Nanobody substitutions against a Clostridium hemagglutinin

The starting design is a 114-residue nanobody whose three binding loops, CDR1 to CDR3, sit against a helix and nearby strands and loops of a Clostridium hemagglutinin, possibly a single domain of it. All structures and binding outcomes here come from computation, with nothing measured.

Target: MSEFFKTEFGGTIKNGLNKTKQQFQGQSIYEVTNKIDSPYLKKGDQLYLDNLHKDHIEVFDKRGNAKAVLNLDGTLNVSKTESALKEGRKIGK

Starting design: QVQLVESGGGLVQAEGSLRLSCLVSGDSIDNGILGWYRQAPGKQREFVARIYLDIDLKYADSVRGRFTISKDNSKKTLYLQMGSLQPEDTAVYYCRLVGRGEYWGQGTQVTVSS

Folding the sequences together gives this model.
């Protein structure tokens, strides 16, 4: 996450995120706590940096259901988003 | 079960307009990726347009500016407004939903005469 926050997109959204105590697949979960300049990120959404290649952001809604996968520049990764939705990936307590 | 049913296809003259509809039954479309694809005879199926979260719209270059994708979540219906139609737009048009699975409609024929 620290390297991601140094990017243009990562820096843009950093102040709207709060690091939680929860982890998923060894990556810390961040929660959207304030309005962010991204159409894919709403208050209450949760996200983490992919642990395998660290080249995309997985986004979940406030209920923990898979919502979107973003490239590091903040654009939608359609192919990975489709996979996440089909898998029904869920995070939560 | 999830089912997708297209309607609104037909024969139209060049420069004309058509509106396609795709009714989704059996599941919610709120978080799904919805799209239109088309297949002309002897060609591979190609992407036309998609909509996600009501705000993420993408169009193939060949239809940009002429086609508009939209949806009505309360009616569980996906739309494709097609304007300035050309003979090259002739194809079977399919709607697609990606949610907890991937689903396709059976297609609706659009034929554009010169």
């Amino acid at each position: 996450m620290s390297e991601f926050f140094k990017t243009e997109f990562g820096g843009t959204i950093k102040n709207g995120l709060n690091k939680t105590k929860q982890q998923f697949q060894g990556q810390s979960i961040y929660e959207v706590t304030n309005k962010i300049d991204s159409p894919y990120l709403k208050k209450g959404d949760q996200l983490y940096l992919d642990n395998l290649h660290k080249d995309h952001i997985e986004v979940f809604d406030k209920r923990g259901n898979a919502k979107a996968v973003l490239n590091l520049d903040g654009t939608l990764n359609v192919s990975k988003t489709e996979s996440a939705l089909k898998e029904g990936r869920k995070i939560g307590k | 079960q999830v089912q997708l049913v297209e309607s609104g296809g037909g024969l139209v003259q060049a420069e004309g307009s058509l509106r396609l509809s795709c009714l989704v039954s059996g599941d919610s479309i709120d978080n799904g990726i919805l799209g239109w694809y088309r297949q002309a005879p002897g060609k591979q199926r190609e992407f036309v347009a998609r909509i996600y979260l009501d705000i993420d719209l993408k169009y193939a270059d060949s239809v940009r500016g002429r086609f508009t994708i939209s949806k009505d979540n309360s009616k569980k219906t996906l739309y494709l407004q097609m304007g300035s139609l050309q003979p090259e737009d002739t194809a079977v048009y399919y709607c697609r939903l990606v949610g907890r699975g991937e689903y396709w409609g059976q297609g609706t024929q659009v034929t554009v005469s010169s």

Numbering is sequential along each chain, without an antibody scheme. In CDR1, Ile33 rests on Thr81, Glu82 and Leu85 of the target helix. In CDR2, Arg50 lies against target Val78, Tyr52 hydrogen-bonds to the backbone of target Lys67, and Leu53, Ile55 and Asp56 cover the target's Pro39–Tyr40 loop. In CDR3, Arg96 and Glu102 form salt bridges with target Glu82 and Lys86, respectively.

Each mutant is made from the baseline, the best design so far, and compared with it. Substitutions are always in the nanobody.

1. Does binding survive I33Y+G99E intact? Prediction: yes, it is about the same. Tyr33 keeps target Leu85 but trades Thr81 and Glu82 for Val78. In CDR3, Glu99 loses glycine's backbone hydrogen bond to target Lys86, while neighboring Arg100 gains one to Leu85. Gains and losses may cancel, and the baseline stays.

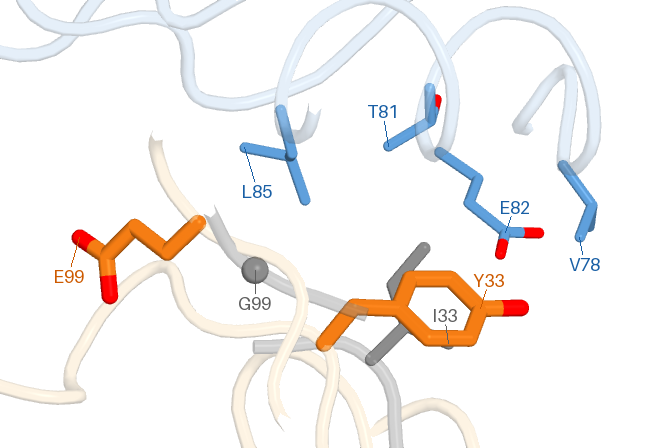
I33Y+G99E beside target Val78, Thr81, Glu82 and Leu85, with old side chains gray, new ones orange and target residues blue. Here and below, any dashes link polar atoms that lie close in one sampled model; the description keeps to bonds found in a majority of the models.

2. How does I33L+E102P affect affinity? Prediction: affinity decreases. The mutant cannot be placed reliably, so its contacts are unknown. Leucine reshapes the side chain facing the target helix, while proline cannot make Glu102's salt bridge to target Lys86 and constrains the backbone. Either could be responsible, and neither is kept.

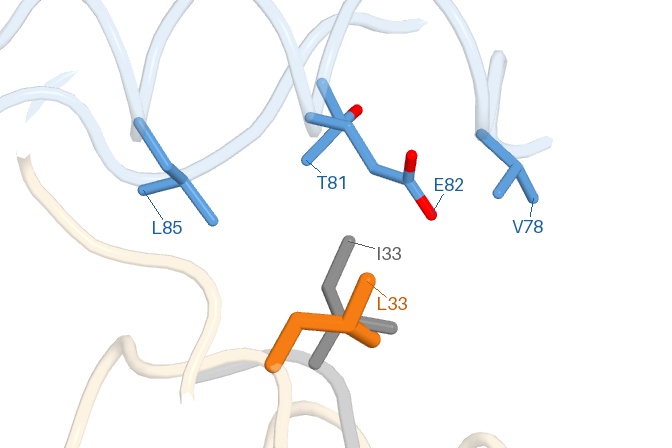
I33L near target Val78, Thr81, Glu82 and Leu85.

3. Is L53D+E102W worth synthesizing for tighter binding? Prediction: no, it probably binds worse. No dependable placement emerges. Aspartate puts a charge where Leu53 lay against target Tyr40, and tryptophan removes the charge that paired with target Lys86. Both are plausible costs, and the pair is dropped.

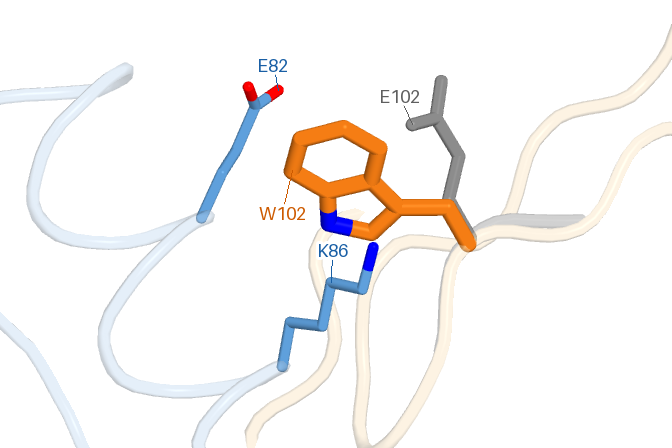
E102W near target Glu82 and Lys86.

4. Does binding hold up under V98Y? Prediction: no, it weakens. In the baseline, Val98 of CDR3 nestles against target Glu82 and Lys86. The mutant's position is uncertain, but a tyrosine ring may be too large for this spot on the helix. Valine stays.

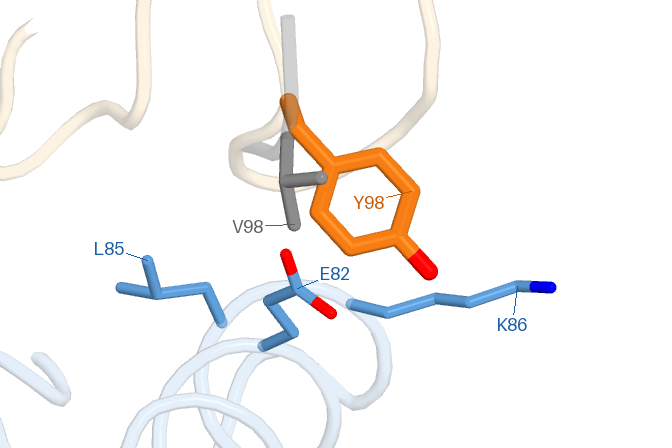
V98Y near target Glu82, Leu85 and Lys86.

5. What does R50F do to affinity? Prediction: affinity increases. Phe50 touches target Val78, just as arginine did. The partner is unchanged, so the likely gain is in chemistry: a nonpolar ring suits valine and avoids the cost of shielding a charge from water. R50F enters the baseline.

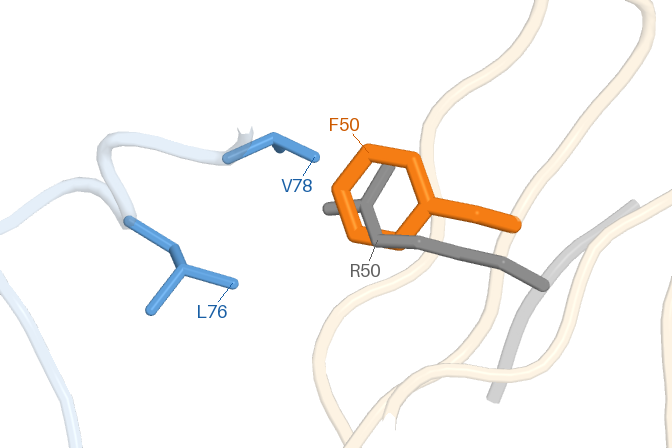
R50F near target Leu76 and Val78.

6. Is R100K worth making for tighter binding? Prediction: probably not, as binding looks unchanged. Arg100 hydrogen-bonds to the backbone of target Lys86 and Glu87 and touches Gly88, whereas lysine only grazes Leu85 and Lys86. Those arginine contacts apparently contribute little, at least while the positive charge remains. The baseline keeps Arg100.

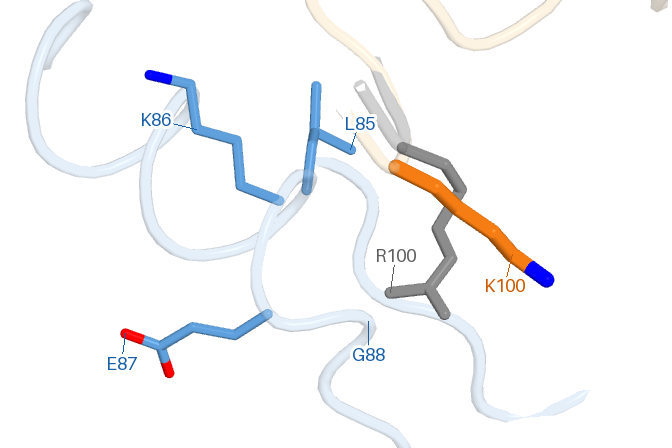
R100K near target Leu85, Lys86, Glu87 and Gly88.

7. Does binding survive I33Y+F50L intact? Prediction: no, it weakens greatly. The model finds no convincing arrangement. Leucine removes the ring from target Val78, and tyrosine adds bulk beside Thr81 and Leu85. Tyr33 was tolerated in mutant 1, which casts suspicion on Leu50, but the surrounding residues differ and neither substitution is isolated. Both are discarded.

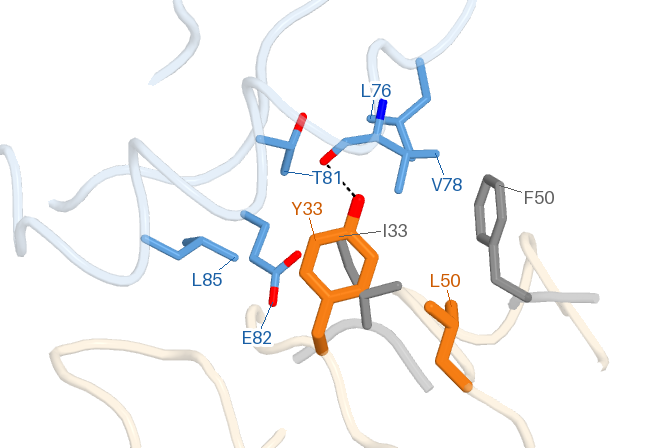
I33Y+F50L near target Leu76, Val78, Thr81, Glu82 and Leu85.

8. What is the effect of R96N on affinity? Prediction: affinity decreases. Arg96 forms a salt bridge with target Glu82, though it also lies near the like charge of Lys86. Short, neutral asparagine would remove both attraction and repulsion. Its contacts are unresolved, but the result suggests the attraction matters more. Arg96 stays.

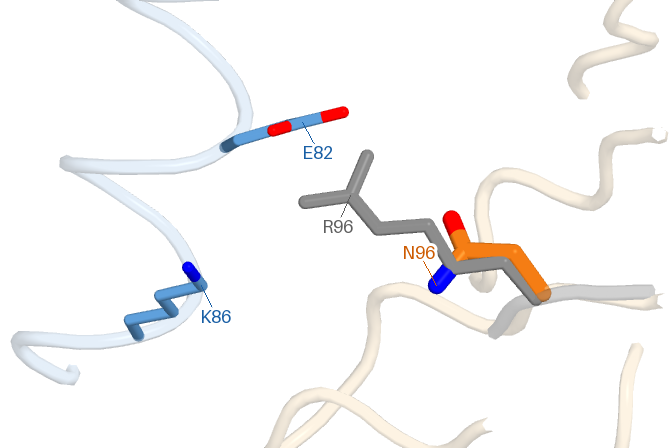
R96N, laid onto the earlier design's pose, near target Glu82 and Lys86.

9. Is Y52F+E102H worth synthesizing for tighter binding? Prediction: no, it probably binds far worse. Phenylalanine lacks the hydroxyl with which Tyr52 can bond to the backbone of target Lys67, and histidine lacks the negative charge for Lys86. With no trustworthy placement, the blame cannot be divided between these polar anchors. The baseline stands.

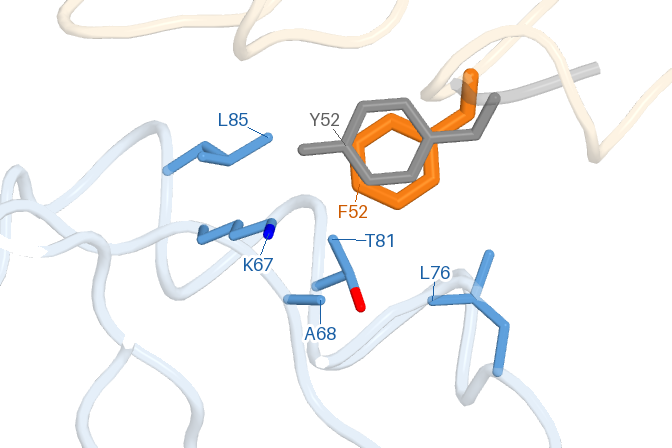
Y52F near target Lys67, Ala68, Leu76, Thr81 and Leu85.

10. Does binding withstand G99P? Prediction: no, it weakens greatly. Gly99 makes a backbone hydrogen bond with target Lys86, and the proline mutant has no reliable placement. Mutant 1 gave up that bond without overall harm, so proline's rigid ring may be the larger problem, distorting CDR3. It is not kept.

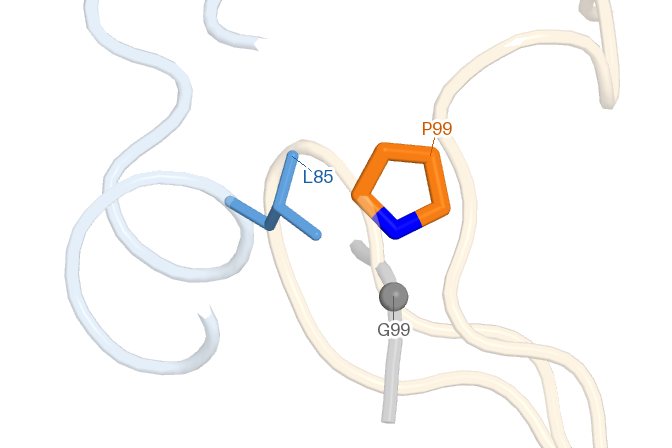
G99P near target Leu85.

11. How does Y52H+D56F affect affinity? Prediction: affinity increases. His52 preserves the hydrogen bond to the backbone of target Lys67 and adds contact with Ala68 and Leu76. Phe56 gives up aspartate's hydrogen bond to target Tyr40 and settles on Leu76 and Val78, nonpolar partners that suit a ring. In CDR1, Asn31 gains hydrogen bonds to target Asp61 and the Ala66 backbone. The credit cannot be split, and both substitutions join Phe50 in the baseline.

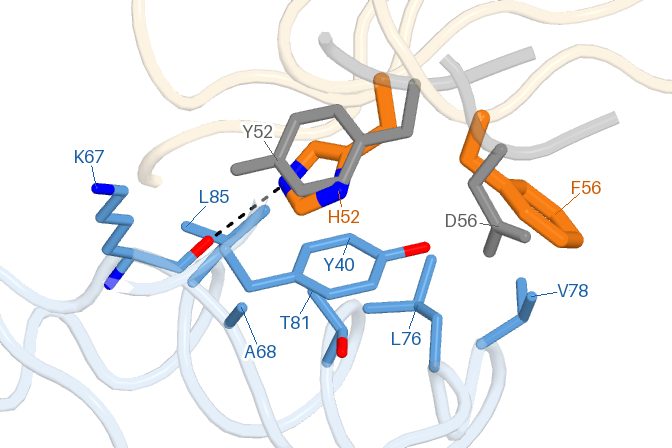
Y52H+D56F near target Tyr40, Lys67, Ala68, Leu76, Val78, Thr81 and Leu85.

12. Is I33V+G99R worth making for tighter binding? Prediction: no, it probably binds worse. The smaller Val33 keeps target Glu82 and Leu85 but loses Thr81. Arg99 only brushes Leu85, and the backbone bonding to the target helix passes to Arg100 and Gly101. Asn31 also loses its bond to target Ala66. Thinner coverage of the helix is one possible cause, and the pair is dropped.

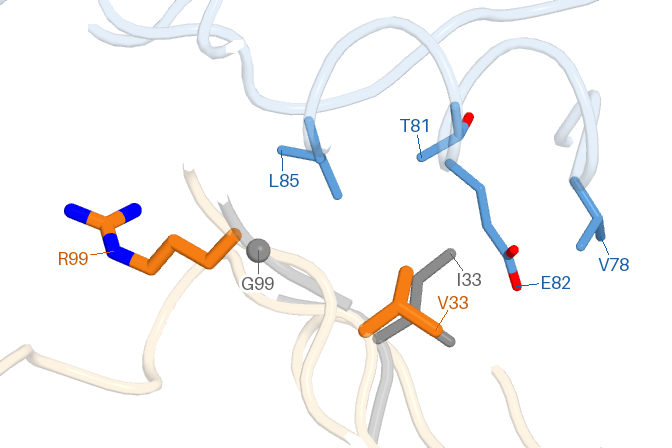
I33V+G99R near target Val78, Thr81, Glu82 and Leu85.

13. Does binding survive R96L+V98A intact? Prediction: no, it weakens greatly. Leucine cannot pair with target Glu82, and alanine offers less surface to Glu82 and Lys86 than valine does. The mutant's position is unresolved, but the result agrees with mutant 8 in pointing to a need for Arg96. The baseline is unchanged.

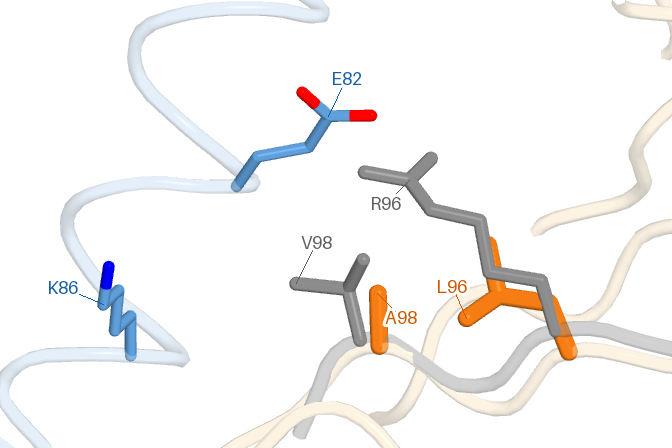
R96L+V98A near target Glu82 and Lys86.

14. What does N31L+H52Y do to affinity? Prediction: affinity decreases. Leu31 finds no lasting partner, forfeiting asparagine's hydrogen bonds to target Asp61 and Ala66 and its contact with Lys67. Tyr52 still bonds to the Lys67 backbone but leans on Thr81 and Leu85 instead of Ala68 and Leu76. Either change could explain the decline, so Asn31 and His52 stay.

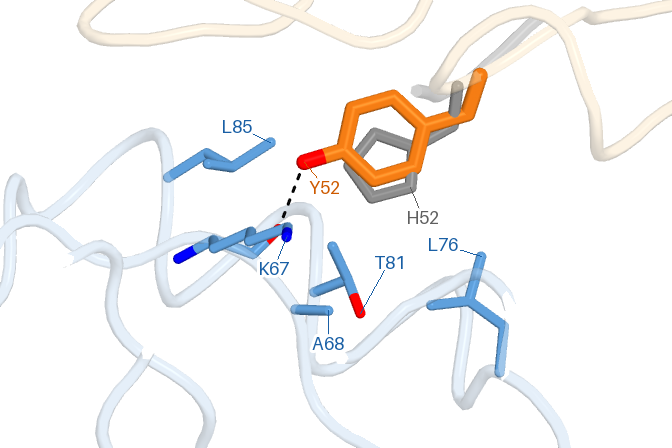
H52Y near target Lys67, Ala68, Leu76, Thr81 and Leu85.

15. Is I55V+G99R worth synthesizing for tighter binding? Prediction: yes, it is likely worth it. Val55 touches target Pro39 and Tyr40 as isoleucine did, and Arg99 merely skims Leu85, without glycine's bond to Lys86. Elsewhere, Phe50 gains target Leu76, Phe56 gains Leu70 and Val98 gains Leu85, while Asn31 loses its hydrogen bonds. The benefit may lie in this wider nonpolar contact. G99R also appeared in mutant 12, so it is no guarantee of improvement. Both substitutions enter the baseline.

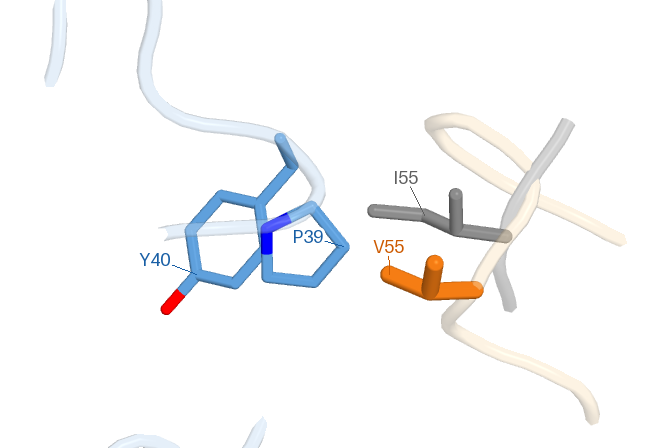
I55V near target Pro39 and Tyr40.

16. Does binding hold up under N31V? Prediction: yes, it is essentially unchanged. In this baseline Asn31 only rests against target Lys67, and valine does the same, while Val98 regains Glu82. With no hydrogen bond to lose, a polar group here seems dispensable. Asn31 is retained.

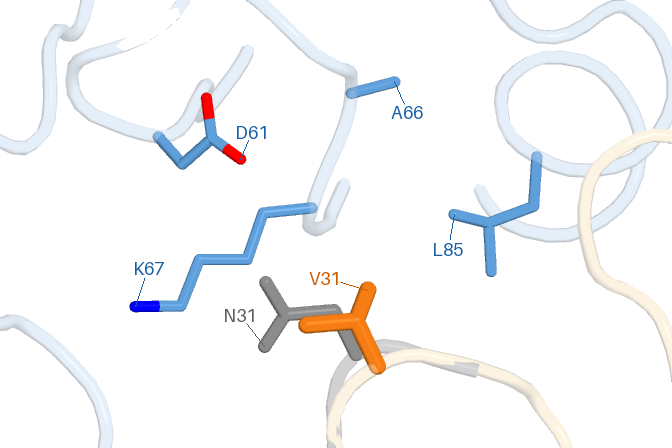
N31V near target Asp61, Ala66, Lys67 and Leu85.

17. How does V98W+E102Y affect affinity? Prediction: affinity decreases sharply. No credible placement is found. Tryptophan may crowd target Leu85 and Lys86, where valine fits, and tyrosine cannot replace Glu102's salt bridge to Lys86. The result echoes mutant 4 without separating the two causes. Neither substitution is kept.

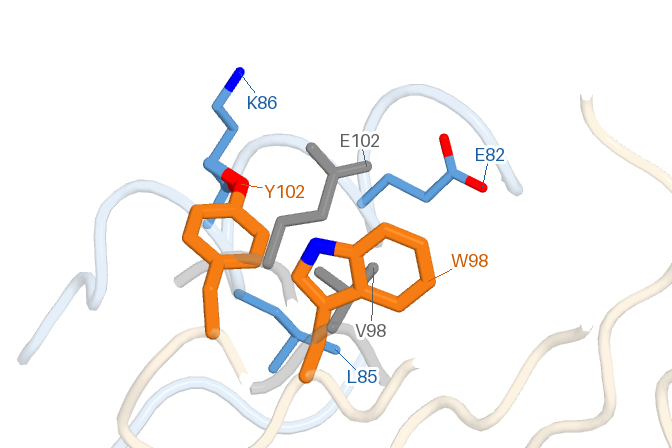
V98W+E102Y near target Glu82, Leu85 and Lys86.

18. Is I33F+R99N worth making for tighter binding? Prediction: no, it probably binds worse. Phe33 keeps target Glu82 but exchanges Thr81 and Leu85 for Val78. Asn99, like arginine, makes only glancing contact with Leu85. Phe50 loses target Leu76 and Phe56 shifts from Leu70 to Val78, so the added ring may be displacing its neighbors. The baseline stays.

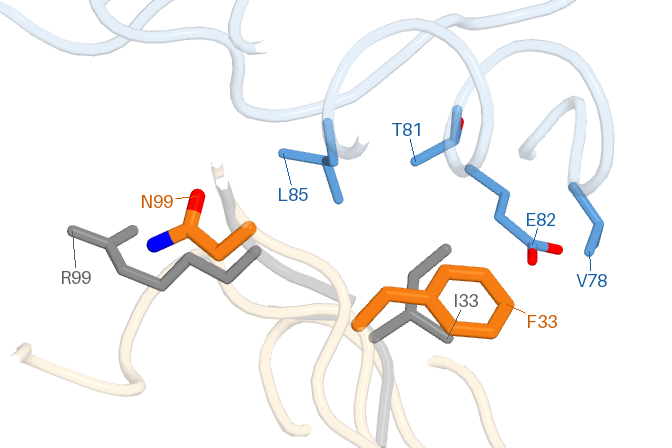
I33F+R99N near target Val78, Thr81, Glu82 and Leu85.

The best design overall is mutant 15, which carries R50F+Y52H+I55V+D56F+G99R. It is predicted to bind far better than the starting design, with moderate confidence in the modelled interface.

Final design: QVQLVESGGGLVQAEGSLRLSCLVSGDSIDNGILGWYRQAPGKQREFVAFIHLDVFLKYADSVRGRFTISKDNSKKTLYLQMGSLQPEDTAVYYCRLVRRGEYWGQGTQVTVSS

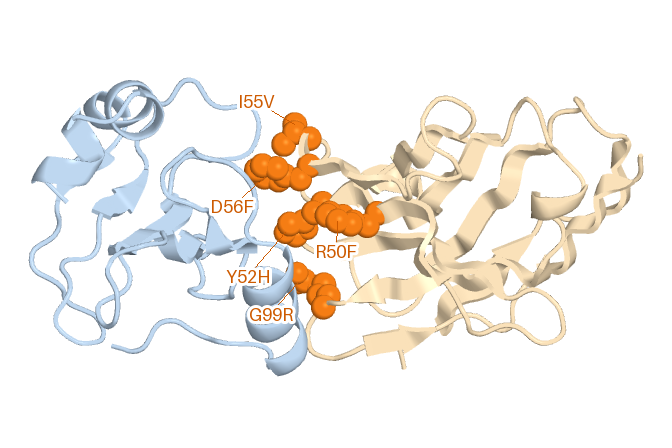
The whole final complex, with the target pale blue, the nanobody pale orange and the side chains that differ from the start as orange spheres.

For this target, the predictions favor nonpolar coverage from CDR2. Phe50 and Phe56 together cover target Leu70, Leu76, Val78 and Tyr40, while Leu53 and Val55 rest on the Pro39–Tyr40 loop. Position 52 appears to need a hydrogen bond to the target's Lys67 backbone, which histidine supplies. Among the retained substitutions, only R50F shows a predicted gain on its own.

Along the target helix, the predictions favor medium-sized, branched side chains, Ile33 and Val98, with complementary charges beside them: Arg96 for target Glu82 and Glu102 for target Lys86. Every mutant lacking Glu102 is predicted to bind worse, though each carries a second substitution. There is more latitude at position 31, which accepts valine in the final design, and at position 100, which accepts lysine in an earlier baseline. The predictions argue against proline at 99, large rings at 98, and loss of either salt bridge.